# Designing a nanobody against a Myroides DUF2262 protein

The target is a DUF2262 domain-containing protein from Myroides, possibly just one domain of it. Its site spans β-strands and adjoining loops, mixing hydrophobic and acidic side chains.

Target sequence: MTITVKDFEVADYDQDVLQMDLAHGEEEITIAIHNMDDNLEGLLADVNTIVSDLQAFDQRGKRLIVDELYDAYCEDGSITDEAFMQGLNLISLYFTGDTAVEFMYEGGDLFGGHFLTIEMANGQFDDGVCIDG

Starting nanobody: EVQLVESGGGLVQAGGSLRLSCAASGSISGTLYMGWYRQAPGKQRVVVASIFFNGYTAYSNSVKGRFTISRDNAKNTVYLQMNSLKPEDTAVYYCWLRKSRTDEYWGQGTQVTVSS

Modelled complex:
């Protein structure tokens, strides 16, 4: 399925942001683009690149989060790394141009009050997980 | 540049309620998160509640069910409704805004004191 500008609406919180909901597994996630540089065609290409293989990108993102955070948050071994990973839920993708995409996750009770953010550029995840919020 | 202006702190009896406000202004396009942290005397600053650009909310376990974060998009303002306050909620509460992994802003803080 090809995503076009007609699938988006202007966000009521930010006139420079276009957003849509996308089915992902049994849930929906928010796809947002920050349209500042009048490069909508480039932003849509970035969206379609990621969405065309979203399950694989999501799995890679979750693995990065597990590799960075599992030992620190589950030191007593009370859950497996697979169970930790299954508790991560992708909630949003935020596209800012030049192939940059922020993947935003929630991690359930272990990360109460926080969102987890990882950034991809040129198809590669950056170093580290940012624990936000 | 982003400015965050907090209000609503004060002294309240245990079991009482307060409502904090944080108005954001300036270059706020591209905001990802807004929220509240708090810092009790002698402790680290910790998250209380956050609201994501699309309205999704997250709460620390210690405040879940008692505190509610909300946003008024027309005013670029977030609120923290704090109910059933306990002495352990005593802290300086900071408004927080993030536009990217490296671009974040903090308010000056507002004192909340909950007496027994």
């Amino acid at each position: 399925m090809t995503i076009t500008v007609k699938d988006f609406e202007v966000a009521d919180y930010d006139q420079d942001v276009l957003q849509m909901d996308l089915a992902h597994g049994e849930e929906e996630i928010t796809i947002a683009i920050h349209n500042m540089d009048d490069n909508l065609e480039g932003l849509l290409a970035d969206v379609n690149t990621i969405v065309s293989d979203l399950q694989a990108f999501d799995q890679r993102g979750k693995r990065l989060i597990v590799d960075e955070l599992y030992d620190a948050y589950c030191e007593d071994g009370s859950i497996t790394d697979e169970a930790f990973m299954q508790g991560l839920n992708l909630i949003s993708l935020y596209f800012t141009g030049d192939t940059a995409v922020e993947f935003m996750y929630e991690g359930g009770d272990l990360f109460g009050g926080h969102f987890l953010t990882i950034e991809m550029a040129n198809g590669q995840f950056d170093d580290g997980v940012c624990i936000d919020g | 540049e982003v400015q965050l202006v907090e209000s609503g702190g004060g002294l309240v009896q245990a079991g009482g309620s307060l409502r904090l406000s944080c108005a954001a202004s300036g270059s706020i396009s591209g905001t990802l998160y807004m929220g509240w942290y708090r810092q009790a005397p002698g402790k680290q600053r910790v998250v209380v509640a956050s609201i994501f650009f699309n309205g999704y909310t997250a709460y620390s376990n210690s405040v879940k069910g008692r505190f509610t974060i909300s946003r008024d998009n027309a005013k670029n303002t977030v609120y923290l409704q704090m109910n059933s306050l306990k002495p352990e909620d005593t802290a300086v509460y900071y408004c927080w805004l993030r536009k990217s992994r490296t671009d974040e802003y903090w308010g000056q803080g507002t004192q909340v004191t909950v007496s027994s």

All structures and effects here are computed, and none has been confirmed by experiment. Numbering runs sequentially along each chain, without an antibody scheme. Residues belong to the nanobody unless identified as the target's. Each design is compared with the parent, the best design so far.

## Design 1

Is predicted binding impaired by Phe52 to Leu with Phe53 to Asn, both in CDR2?

Result: Not at all; it is enhanced, and this becomes the parent. Leu52 keeps phenylalanine's hydrophobic contacts with target Ile91, Met104 and Phe115. Asn53 retains only target Tyr13 from the ring's broad footprint, and Arg98 loses its salt bridge to target Asp132. These contacts do not explain the gain.

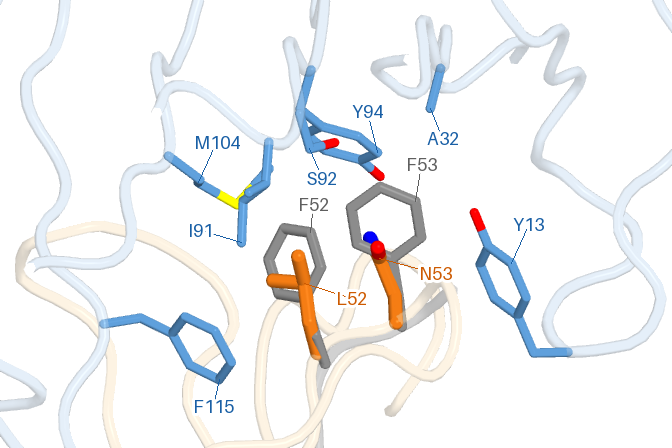
Phe52 to Leu and Phe53 to Asn near target Tyr13, Met104 and Phe115, with old side chains gray, new ones orange and target residues blue. Dashes in these pictures mark polar contacts in a single prediction; the text counts only contacts that most of the models share.

## Design 2

Does Gly30 to Ser, in CDR1, make a better or a worse predicted binder?

Result: A far worse one. The backbone still hydrogen-bonds to target Asp14, but neighboring Ser29 loses its bonds to target Asp14, Asp16 and His34. Adding a side chain probably distorts the loop.

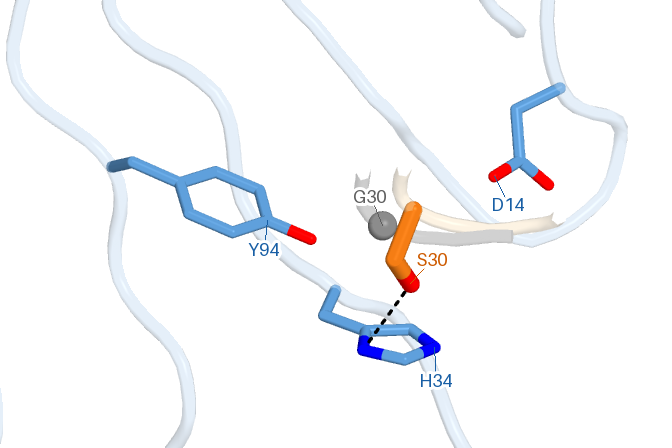
Gly30 to Ser near target Asp14 and His34.

## Design 3

Would Tyr33 to His in CDR1, with Ser100 to Gly in CDR3, help or hurt the modelled interaction?

Result: Hurt. His33 hydrogen-bonds to target Asp132 but gives up tyrosine's contact with target Phe115 and its bond to target Thr117. Ser100 only grazes the target, and glycine makes no lasting contact. Either mutation could be responsible.

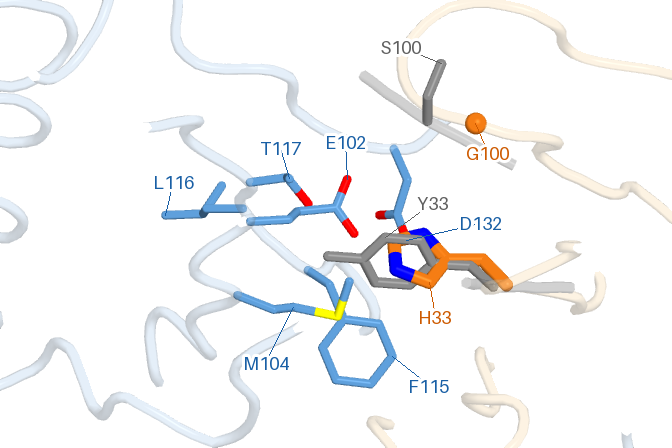
Tyr33 to His and Ser100 to Gly near target Glu102, Phe115 and Asp132.

## Design 4

Is Gly30 to Asp tolerated without loss of predicted affinity?

Result: No, it falls sharply, and the complex cannot be modelled reliably. Glycine's backbone bonds to target Asp14, so aspartate may add charge repulsion to the apparent problem of having any side chain here.

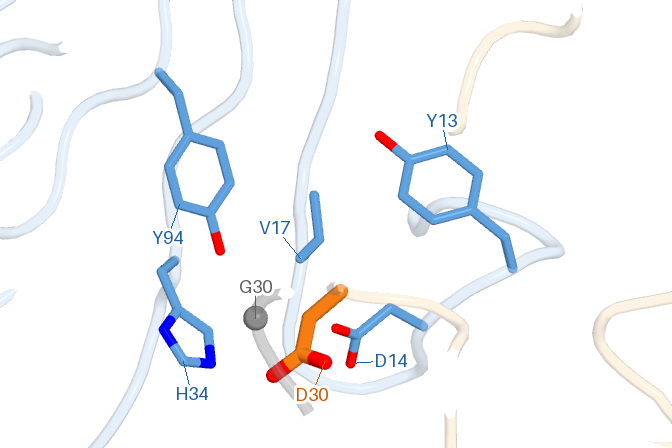
Gly30 to Asp, laid onto the parent's pose, near target Asp14 and His34.

## Design 5

Is predicted binding impaired by Ser29 to Thr?

Result: Yes. Threonine preserves the hydrogen bonds to target Asp14, Asp16 and His34 and adds contact with target Met36, while Arg98 leaves target Cys130. The cause is unclear, though the extra methyl may crowd this polar spot.

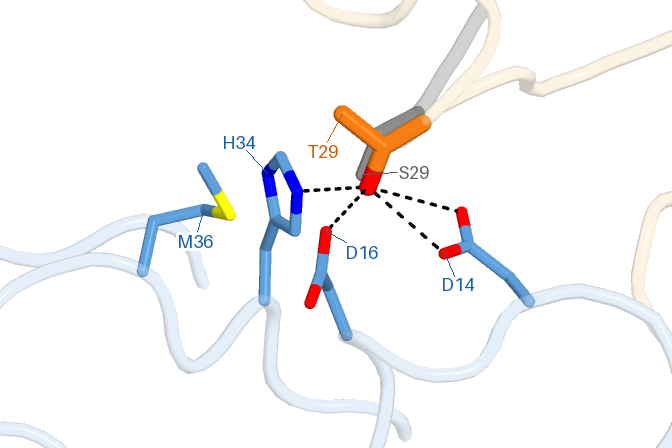
Ser29 to Thr near target Asp14, Asp16, His34 and Met36.

## Design 6

Is the nanobody predicted to bind better or worse with Tyr33 to Val?

Result: Better, and this becomes the parent. Valine gives up target Met104 and the bond to target Thr117, resting against target Phe115 and Asp132. Arg98 gains salt bridges to target Glu102 and Asp132, suggesting that removing the ring lets it settle between these acids.

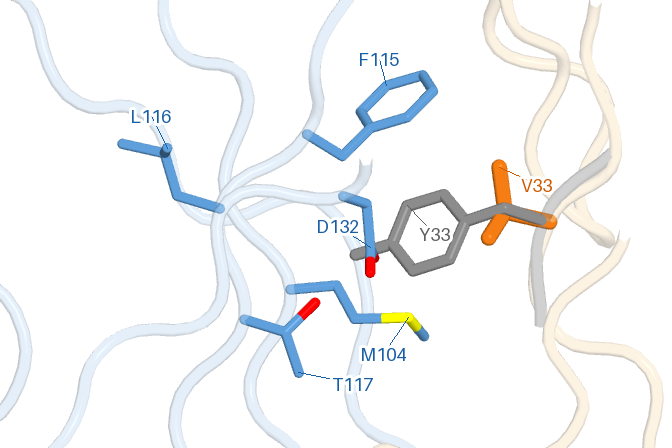
Tyr33 to Val near target Phe115, Thr117 and Asp132.

## Design 7

Would Ser29 to Phe with Leu32 to Met help or hurt predicted binding?

Result: Hurt, badly. Phenylalanine has no hydroxyl to sustain serine's hydrogen bonds, and methionine loses leucine's contact with target Tyr94. Gly30 also releases target Asp14. CDR1 appears dislodged, though the mutations cannot be judged separately.

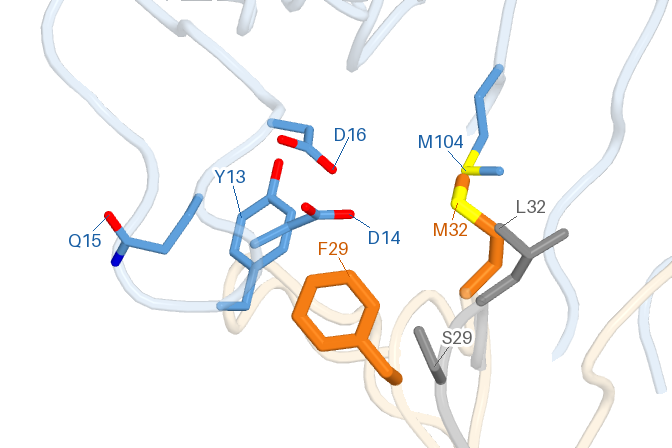
Ser29 to Phe and Leu32 to Met near target Asp14, Asp16 and Met104, with the parent laid onto the new pose.

## Design 8

Is Asn53 to Leu with Arg98 to Ser, in CDR3, tolerated without loss of predicted affinity?

Result: No, the loss is large. Leu53 touches target Tyr13 just as asparagine does. Short, neutral Ser98 forfeits the salt bridges to target Glu102 and Asp132 and a hydrogen bond to target Thr117, making it the likelier cause.

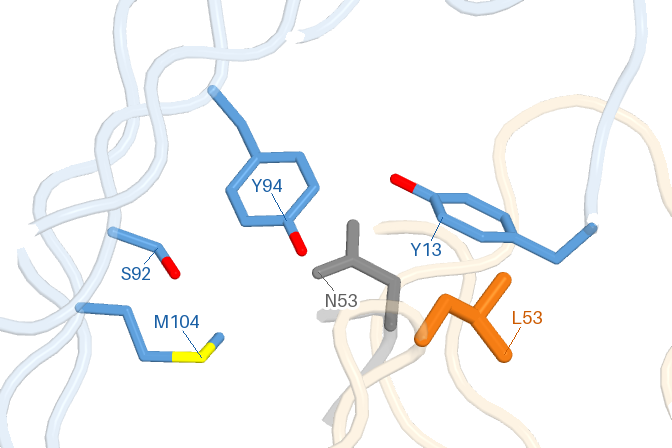
Asn53 to Leu near target Tyr13 and Tyr94.

## Design 9

Is modelled binding impaired by Thr57 to Ser in CDR2 with Arg101 to Leu in CDR3?

Result: Yes. Position 57 only brushes target Phe115 either way. Leu101 lies against target Thr117, Glu119 and Cys130, but removes a positive charge near target Glu102 and Glu119, which may outweigh the added packing.

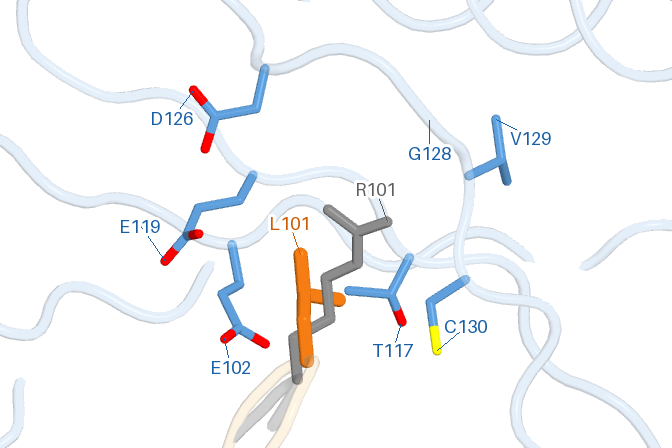
Arg101 to Leu near target Glu102, Glu119 and Cys130.

## Design 10

Does Tyr59 to Gln in CDR2, with Arg98 to Asn, give a better or a worse predicted binder?

Result: A much worse one. Position 59 keeps its backbone hydrogen bond to target Gly113. Asn98 lacks arginine's reach and charge, and the salt bridges vanish. As in design 8, suspicion falls on position 98.

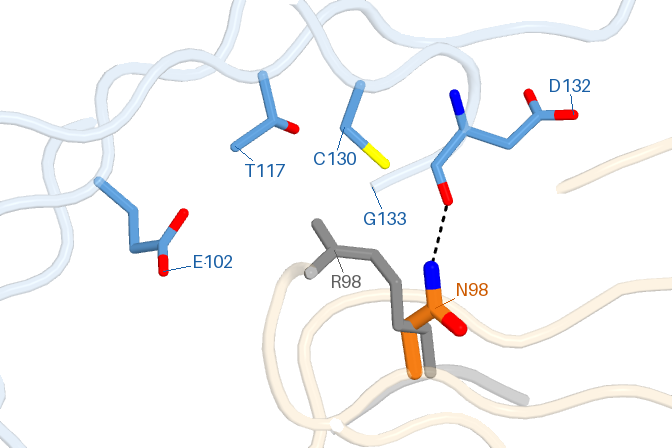
Arg98 to Asn near target Glu102, Thr117 and Asp132.

## Design 11

Would Leu52 to Ser with Asn53 to Phe help or hurt the predicted interaction?

Result: Help, and this becomes the parent. The restored Phe53 ring spreads beyond target Tyr13 to target Thr30, Ala32, Ser92 and Tyr94. Ser52 keeps only target Phe115, while Val33 picks up target Met104. A small residue may complement the neighboring ring, but neither mutation is tested alone.

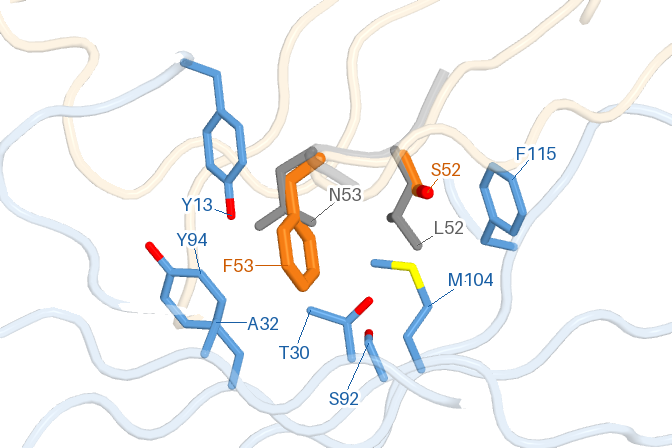
Leu52 to Ser and Asn53 to Phe near target Tyr13, Tyr94 and Phe115.

## Design 12

Is Arg98 to Phe with Arg101 to His tolerated without loss of expected affinity?

Result: No, it drops steeply, and no dependable pose emerges. Phenylalanine cannot form Arg98's salt bridges, and histidine is mostly neutral, so CDR3 probably loses its attraction to the acidic patch around target Glu102.

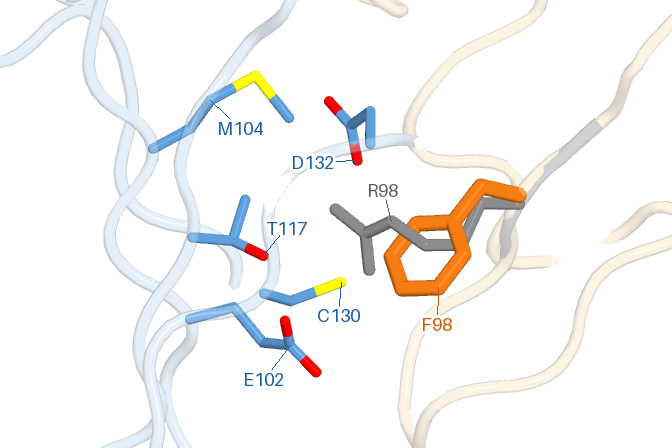
Arg98 to Phe, laid onto the parent's pose, near target Glu102 and Asp132.

## Design 13

Is predicted binding impaired by Asn54 to Ser, in CDR2?

Result: Yes, severely, and the nanobody's placement becomes uncertain. Asparagine hydrogen-bonds to target Thr30 and the backbone of target Ile91. Serine is also polar but may be too short to bridge them.

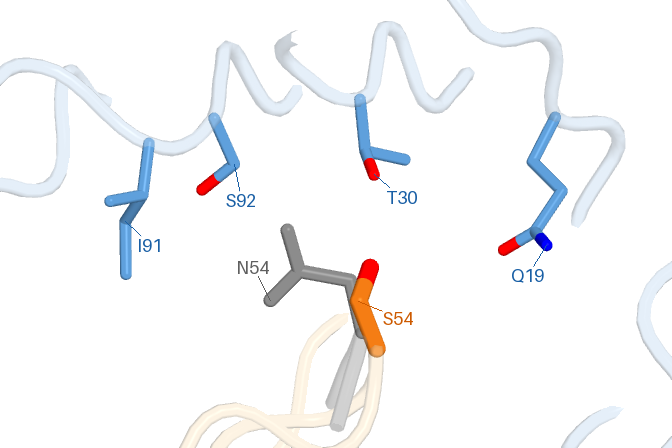
Asn54 to Ser, laid onto the parent's pose, near target Thr30 and Ile91.

## Design 14

Does Thr57 to Ser alone make a better or a worse predicted binder?

Result: Neither; it stays comparable, and the parent is kept. Both residues merely skim target Glu106 and Phe115. This points toward Arg101 to Leu as the problem in design 9, although that had a different parent.

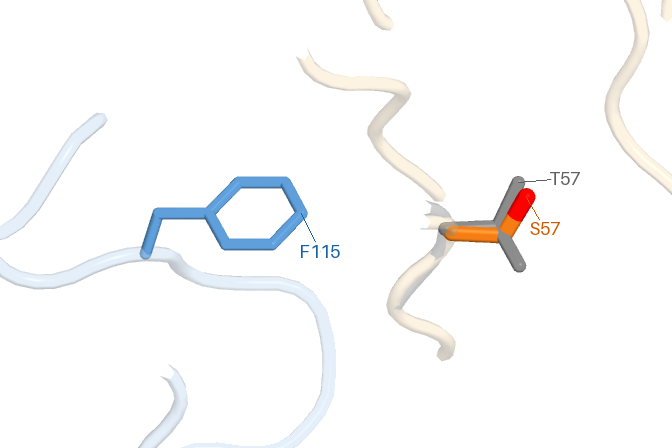
Thr57 to Ser near target Phe115.

## Design 15

Would Ile51 to Pro, in CDR2, with Arg101 to Gly help or hurt modelled binding?

Result: Hurt greatly, leaving no trustworthy pose. Ile51 hardly contacts the target, but proline could disrupt the strand entering CDR2. Arg101 bonds to target Glu102 through its backbone, and glycine could loosen that loop while removing its charge.

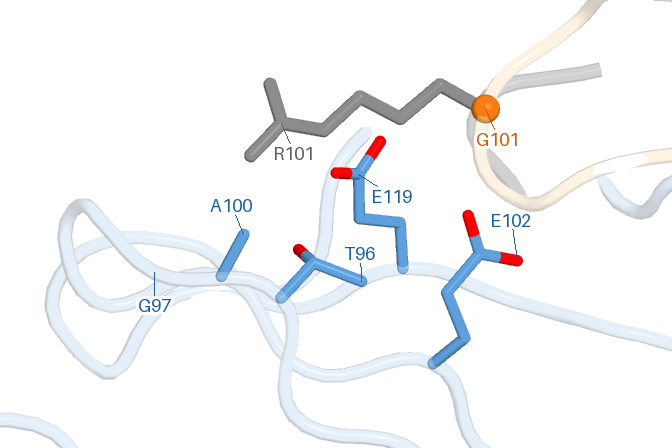
Arg101 to Gly, laid onto the parent's pose, near target Glu102 and Glu119.

## Design 16

Is Phe53 to Tyr with Thr57 to Val tolerated without loss of predicted affinity?

Result: Yes, with affinity about unchanged, so the parent stays. Tyrosine covers the same surface and adds a hydrogen bond to target Ser92, while Val57 remains peripheral. The new bond may only repay the cost of taking a hydroxyl out of water.

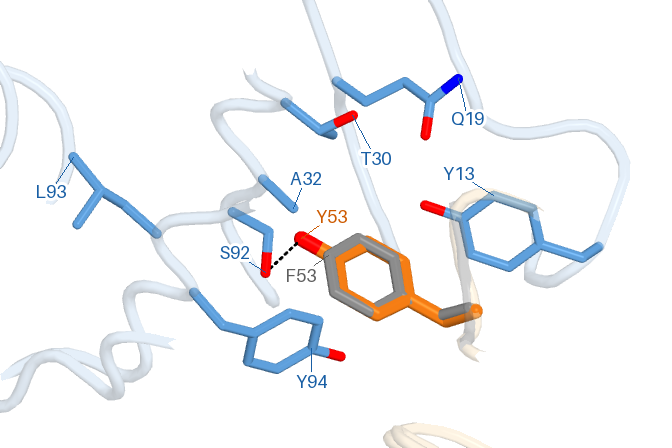
Phe53 to Tyr near target Tyr13, Ser92 and Tyr94.

## Design 17

Is predicted binding impaired by Ser52 to Pro with Phe53 to Tyr?

Result: Yes. Pro52 adds contact with target Met104, but Val33 loses target Met104 and Phe115, and Tyr53 loses target Thr30. Since design 16 accommodates tyrosine, proline's rigid backbone is the likelier cause.

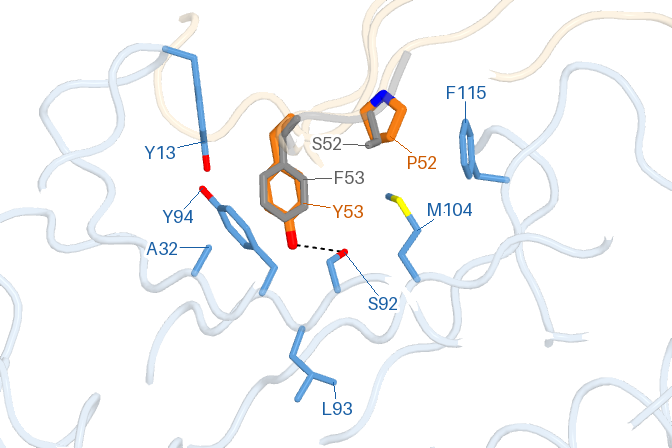
Ser52 to Pro and Phe53 to Tyr near target Tyr94, Met104 and Phe115.

## Design 18

Does Leu32 to Glu yield a better or a worse predicted binder?

Result: A far worse one, with no credible bound arrangement. Leucine rests against the ring of target Tyr94. Glutamate would probably place an unwelcome charge there, near acidic target Asp14 and Glu102.

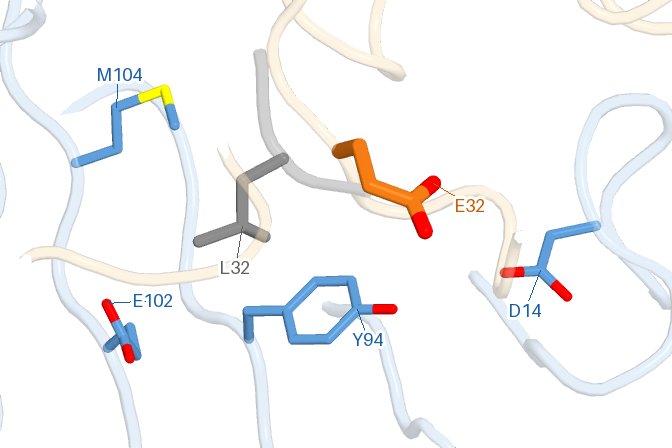
Leu32 to Glu, laid onto the parent's pose, near target Asp14, Tyr94 and Glu102.

## What this target wants

Design 11 is the best overall, with a confidently modelled interface and far better predicted binding than the start. Its net mutations are Tyr33 to Val and Phe52 to Ser.

Final nanobody: EVQLVESGGGLVQAGGSLRLSCAASGSISGTLVMGWYRQAPGKQRVVVASISFNGYTAYSNSVKGRFTISRDNAKNTVYLQMNSLKPEDTAVYYCWLRKSRTDEYWGQGTQVTVSS

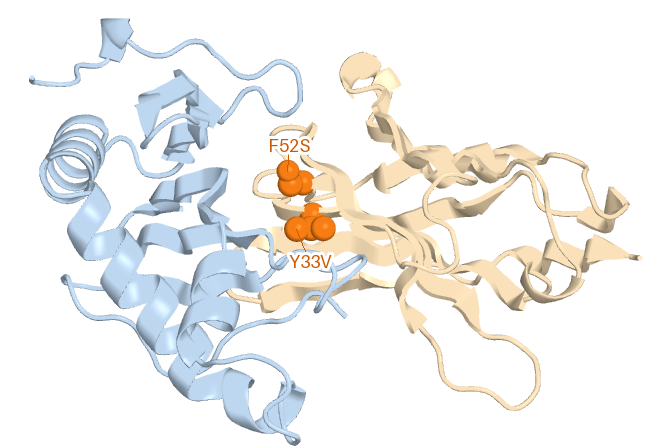
The final complex, with the target pale blue, the nanobody pale orange and side chains that differ from the start as orange spheres.

In CDR1, the predictions favor small, polar Ser29 beside target Asp14, Asp16 and His34, no side chain at Gly30, hydrophobic Leu32 against target Tyr94, and compact Val33 by target Phe115.

In CDR2, they favor small Ser52 paired with an aromatic ring at 53, over target Tyr13 and Tyr94. Asn54 supplies an amide for target Thr30 and Ile91, while position 57 is permissive.

In CDR3, they favor long, positive Arg98 between target Glu102 and Asp132, and probably Arg101 nearby, although both are only mutated alongside other residues.

The predictions argue against enlarging positions 29 or 30, acids at 30 or 32, shortening Asn54, removing the CDR3 charges and, less certainly, proline at 51 or 52.